The target was a response regulatory domain-containing protein from Hyphomicrobiales.

Target sequence: MRAPLALIVEDEYLIASDVANGLKERGFEVACVASERAATAWLDDHKPDLAIIDIQLLDGQRGVAAARLKEAGVPFVVHSGYDPEFQSPIFHGAPYMPKPAPIPHLVELASQLIGERAEP

Starting minibinder sequence: SEAEAEARMRAILRQELEISMEFARINRRFERGEGYSNAELAEMAGRLLPRMRALIDRLEDPEFREHELLKLRRNERWERRHRRAAAAE

All structures and binding effects described here were computed, and none was tested by experiment.

The first round made two replacements, F23->V and G46->A, in the starting design, which served as the template (the best design so far). Binder F23, in helix 1, lay against target D11, Y13, A16, C32, V33 and A34, while G46, in helix 2, had no steady contact. Benchmarked against the template, the variant ranked far lower for predicted binding. It could not be placed reliably on the target, and either replacement might have been responsible.

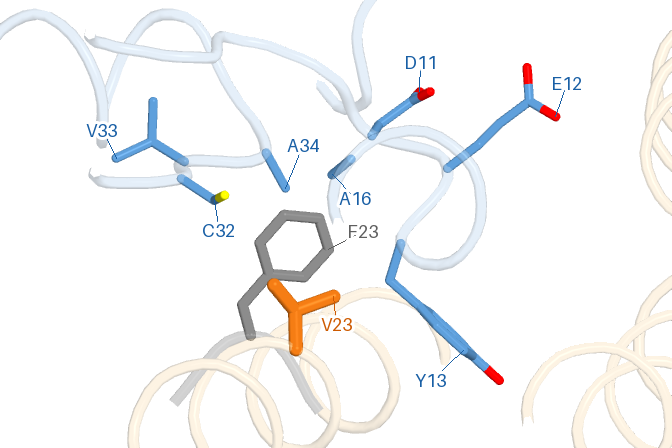
F23->V on the earlier design's pose, with the old side chain in gray, the new one in orange and target residues, including Y13, A16 and C32, in blue. These views use one predicted model apiece and draw its polar contacts as dashes; the discussion ignores those that don't recur across predictions.

The second round tried F23->V alone, removing the same ring from the same patch. In the predictions, this appeared to compromise binding severely, and again no dependable pose emerged. G46->A was therefore not needed for the loss. In this template, the smaller valine probably left too much of the patch uncovered.

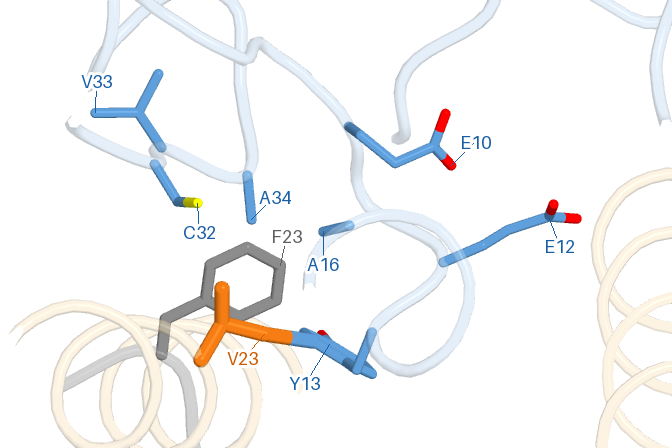
F23->V beside target Y13, A16, C32, V33 and A34.

Next came H67->M and R81->G, both in binder helix 3. H67 had hydrogen-bonded to target Y82, and R81 had formed a salt bridge with target D18. What the pair did, basically, was leave predicted binding about as it was, so the template stayed. Neither new residue kept a steady contact. Binder N75 also lost its hydrogen bond to target E12, and binder W78 its packing against target L14. These interactions seemed dispensable, although opposing effects of the two replacements could have cancelled.

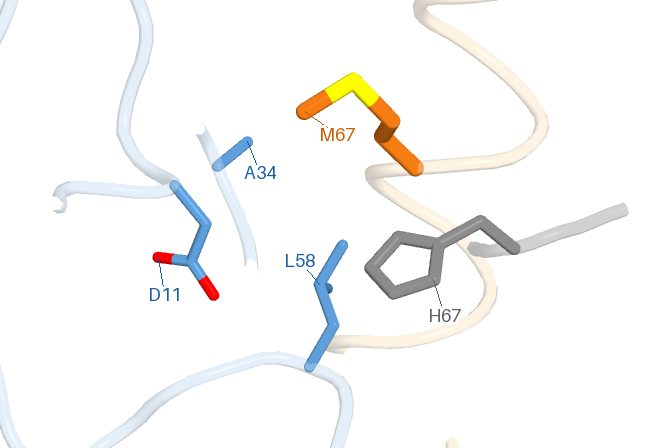
H67->M with the old binder laid onto the new pose, near target D11, A34 and L58.

The fourth round made I26->L in binder helix 1, where isoleucine rested against target Y13. The variant's computed binding was weaker than the template's. Leucine found no lasting contact, the pose shifted, and binder I19 came away from target L58. The two side chains are equal in size but branch at different carbons, so the fit against Y13 probably depended on shape as well as hydrophobicity.

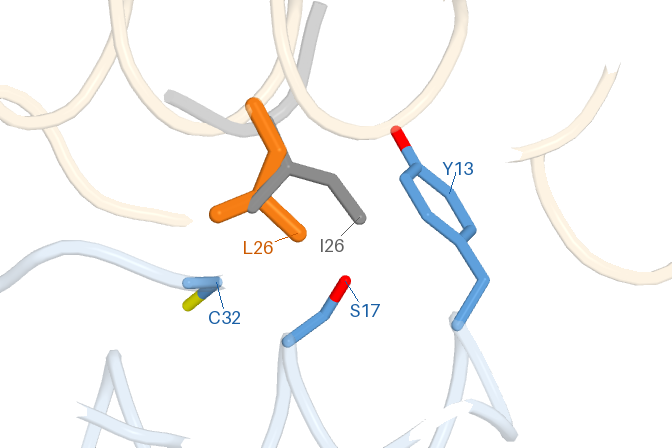
I26->L beside target Y13, S17 and C32.

F30->E then replaced a helix 1 ring that lay across target A20, N21, K24 and V30. According to the prediction, this variant bound worse than the template. The glutamate had no steady partner, and the binder adopted a different pose. A charge near target K24 might look attractive, but the patch apparently suited a nonpolar ring, which can pack against the hydrocarbon stretch of a lysine as well as against alanine and valine.

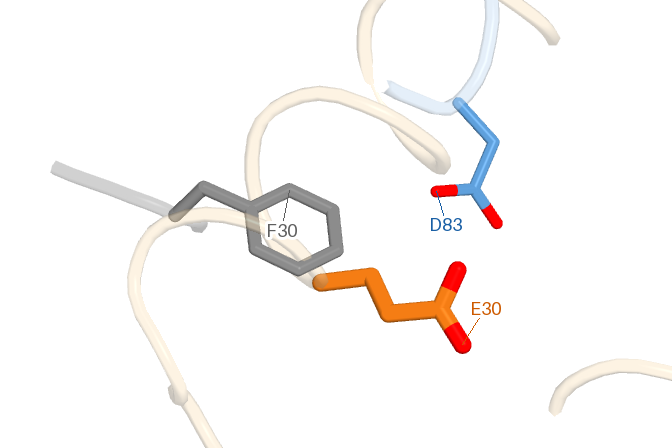
F30->E with the old binder laid onto the new pose, near target D83.

The sixth round introduced R74->P in helix 3. The arginine had formed a salt bridge with target E12 while sitting near the like charge of target K99. The binder bearing R74->P was predicted to engage the target far less tightly than the template did, and its placement was uncertain. Proline removed the charge and, having no backbone amide hydrogen, probably disrupted the helix too. Any relief of repulsion from K99 was apparently outweighed.

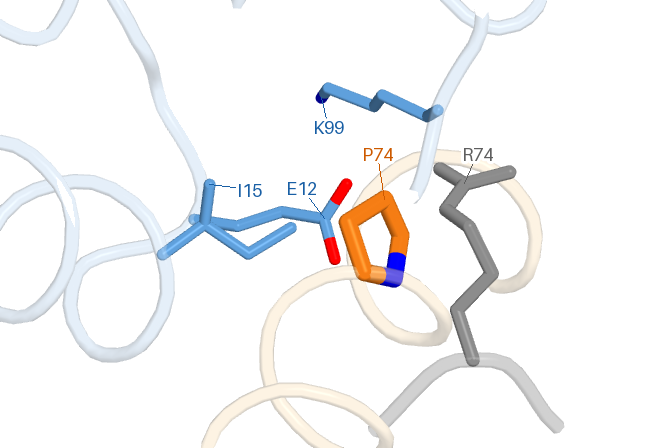
R74->P on the earlier design's pose, with target E12, I15 and K99.

The seventh round combined N27->E with W78->F. Binder N27, in helix 1, packed against target C32 and hydrogen-bonded to its backbone. Binder W78, in helix 3, touched target L14, I15, D18, P100 and I103 and hydrogen-bonded to D18. Set against the template, the variant ranked far lower for modelled binding. With no trustworthy complex to inspect and both sites altered at once, this round alone could not show which replacement mattered.

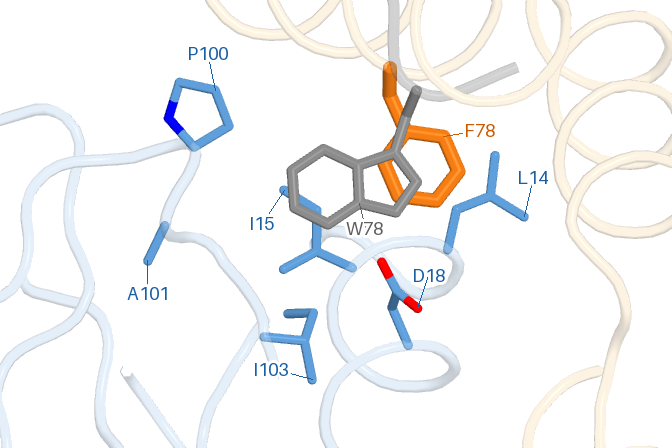
W78->F among target L14, I15, D18, P100 and I103.

G35->Y and M44->L followed together. G35, in the loop after binder helix 1, only grazed target N21 and K24, while M44, in helix 2, leaned on target Y13 and L14. As modelled, the pair appeared to weaken binding greatly, and no convincing pose was found. Tyrosine might have strained a turn that suited glycine, or leucine might have lacked methionine's reach, but the effects were not separated.

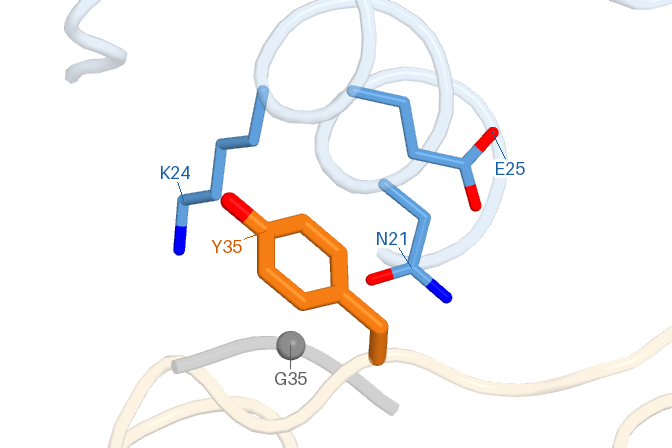
G35->Y near target N21, K24 and E25.

The ninth round made W78->F alone, at the tryptophan that spanned target L14, I15, D18, P100 and I103. What this replacement did was boost predicted binding, and the variant became the template. Phenylalanine packed against just L14 and D18 and made no hydrogen bond, so the contacts did not explain the gain, though a smaller ring may have seated more easily. The result also pointed to N27->E, alone or in combination, as the trouble in the seventh round.

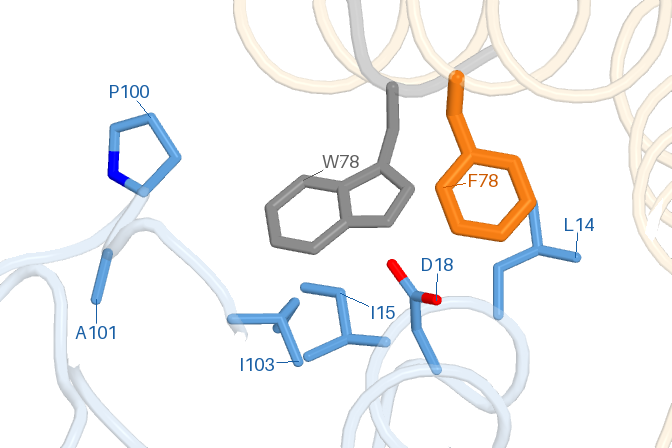
W78->F with target L14, I15, D18 and P100.

With F78 carried forward, the next round made L41->R in helix 2, where leucine lightly brushed target L14, S17, D18 and N21. This variant's predicted binding was far weaker than the template's. Arginine gained no stable contact, even with target D18, and the binder sat differently. A long, charged side chain was probably hard to accommodate there, or the leucine may have helped hold the binder's own helices together.

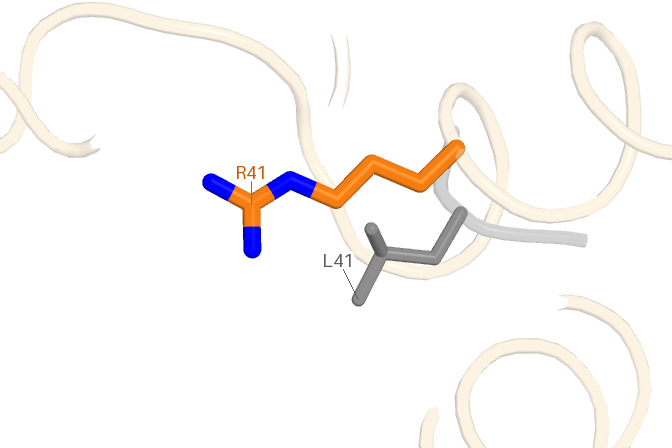
L41->R with the old binder laid onto the new pose and no target residue close enough to draw.

M44->Y returned to the helix 2 methionine that lay against target Y13 and L14. According to the calculation, the variant bound far worse than the template, and it had no well-defined position on the target. A flexible methionine can mould itself to neighbouring side chains in ways a rigid ring cannot. Such a need would also fit the earlier M44->L variant, although that one carried a second replacement.

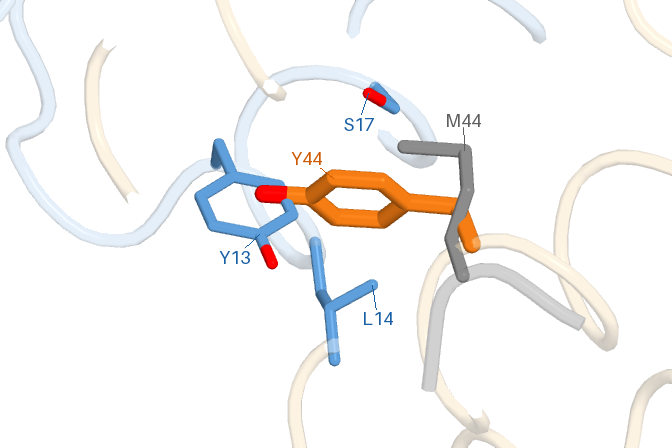
M44->Y on the earlier design's pose, with target Y13, L14 and S17.

The twelfth round made N27->D, at the asparagine that hydrogen-bonded to the backbone of target C32, a strand residue. The binder bearing it was expected to engage the target far less tightly than the template did. No reliable pose remained. Aspartate has nearly the shape of asparagine but is charged and lacks its side-chain hydrogen-bond donor. The glutamate tried earlier shared both drawbacks, suggesting that this stretch of target backbone needed a neutral donor.

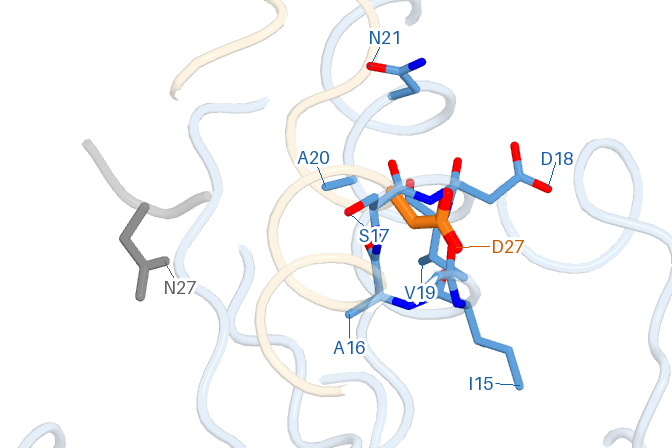
N27->D with target residues L14 through N21.

The thirteenth round paired E2->D with F23->V in helix 1. Binder E2 had no steady contact, while F23 covered target D11, E12, Y13, A16, C32, V33 and A34. Benchmarked against the template, the variant ranked higher for predicted binding, and both replacements were carried forward alongside F78. V23 touched only target C32, but binder E18 gained a hydrogen bond to target Y13, and binder I19 gained packing against target D11 and Y13. The smaller side chain may have let the neighbouring part of helix 1 settle closer. Because F23->V had been so costly in the starting design, its effect seemed to depend on F78, D2 or both, and neither new replacement could take sole credit.

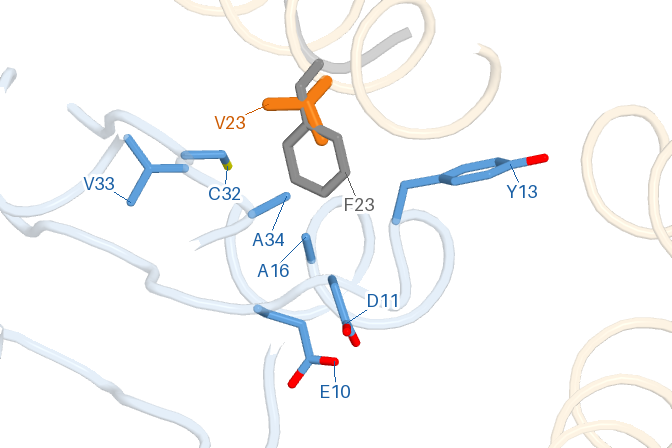
F23->V with target D11, Y13, A16 and C32.

N75->D was then made in helix 3. This asparagine had hydrogen-bonded to target E12 in the starting design but now rested against target L14. In the predictions, the replacement appeared to compromise binding badly, leaving no credible arrangement of the complex. A negative charge near target E12 was a plausible cause, as was the loss of the amide.

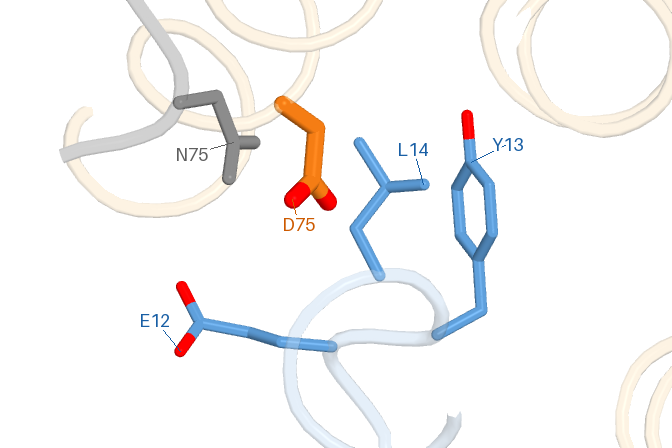
N75->D beside target E12, Y13 and L14.

The following round tried N75->L at the same contact with target L14. What leucine did was sharply reduce modelled binding, again without a dependable pose. Charge repulsion could not explain both results. The position more likely called for a compact, neutral, polar side chain that could lie near both the target's nonpolar L14 and its acidic E12.

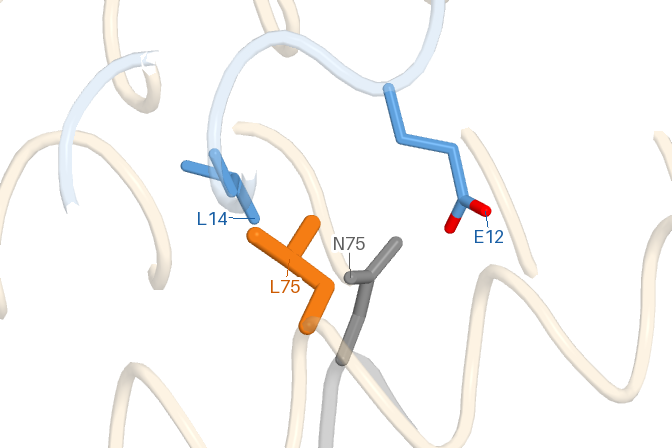
N75->L on the earlier design's pose, with target E12 and L14.

H82->Y replaced a helix 3 histidine that hydrogen-bonded to target D18. The variant's computed binding was far weaker than the template's. The tyrosine held no steady contact, the pose shifted, and binder F78 lost its packing against target L14 and D18. The longer ring probably could not reproduce the histidine's hydrogen bond and displaced that end of the helix.

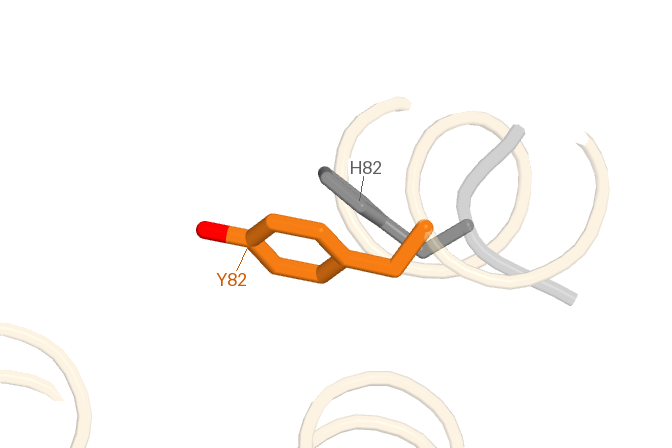
H82->Y with the old binder laid onto the new pose and no target residue near enough to draw.

The best design overall came from the thirteenth round. It carried E2->D, F23->V and W78->F and ranked far above the start for predicted binding.

Final sequence: SDAEAEARMRAILRQELEISMEVARINRRFERGEGYSNAELAEMAGRLLPRMRALIDRLEDPEFREHELLKLRRNERFERRHRRAAAAE

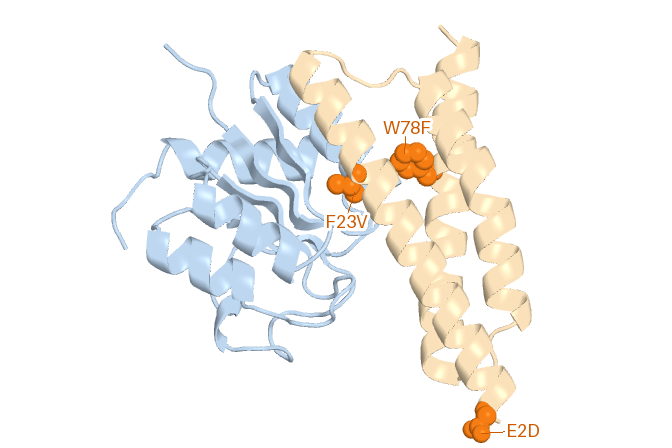
The whole final complex, with the target in pale blue, the binder in pale orange and the side chains that differ from the start as orange spheres.

The predictions favored a binder that fitted closely around target Y13 and L14. Binder I19, E22, I26 and L48 packed against Y13, with E18 and R51 hydrogen-bonding to it, while binder M44, A45, L48, N75 and F78 surrounded L14. Among the side chains tried, the preferences were a beta-branched isoleucine at binder position 26, a flexible methionine at 44, a neutral amide at 75 and phenylalanine over tryptophan at 78. Elsewhere, they favored a nonpolar ring at binder position 30 against target A20, N21, K24 and V30, and leucine over arginine at binder position 41. Valine at 23 was favored only in the company of D2 and F78.

The favored polar contacts were binder N27 to the backbone of target C32, binder H82 to target D18 and binder R74 to target E12, although proline alone could not show how much that salt bridge mattered. Binder H67 and R81 looked more forgiving. The changes to avoid, by these predictions, were acidic side chains at binder positions 27, 30 and 75, leucine at 26 or 75, arginine at 41, tyrosine at 44 or 82, and proline at 74.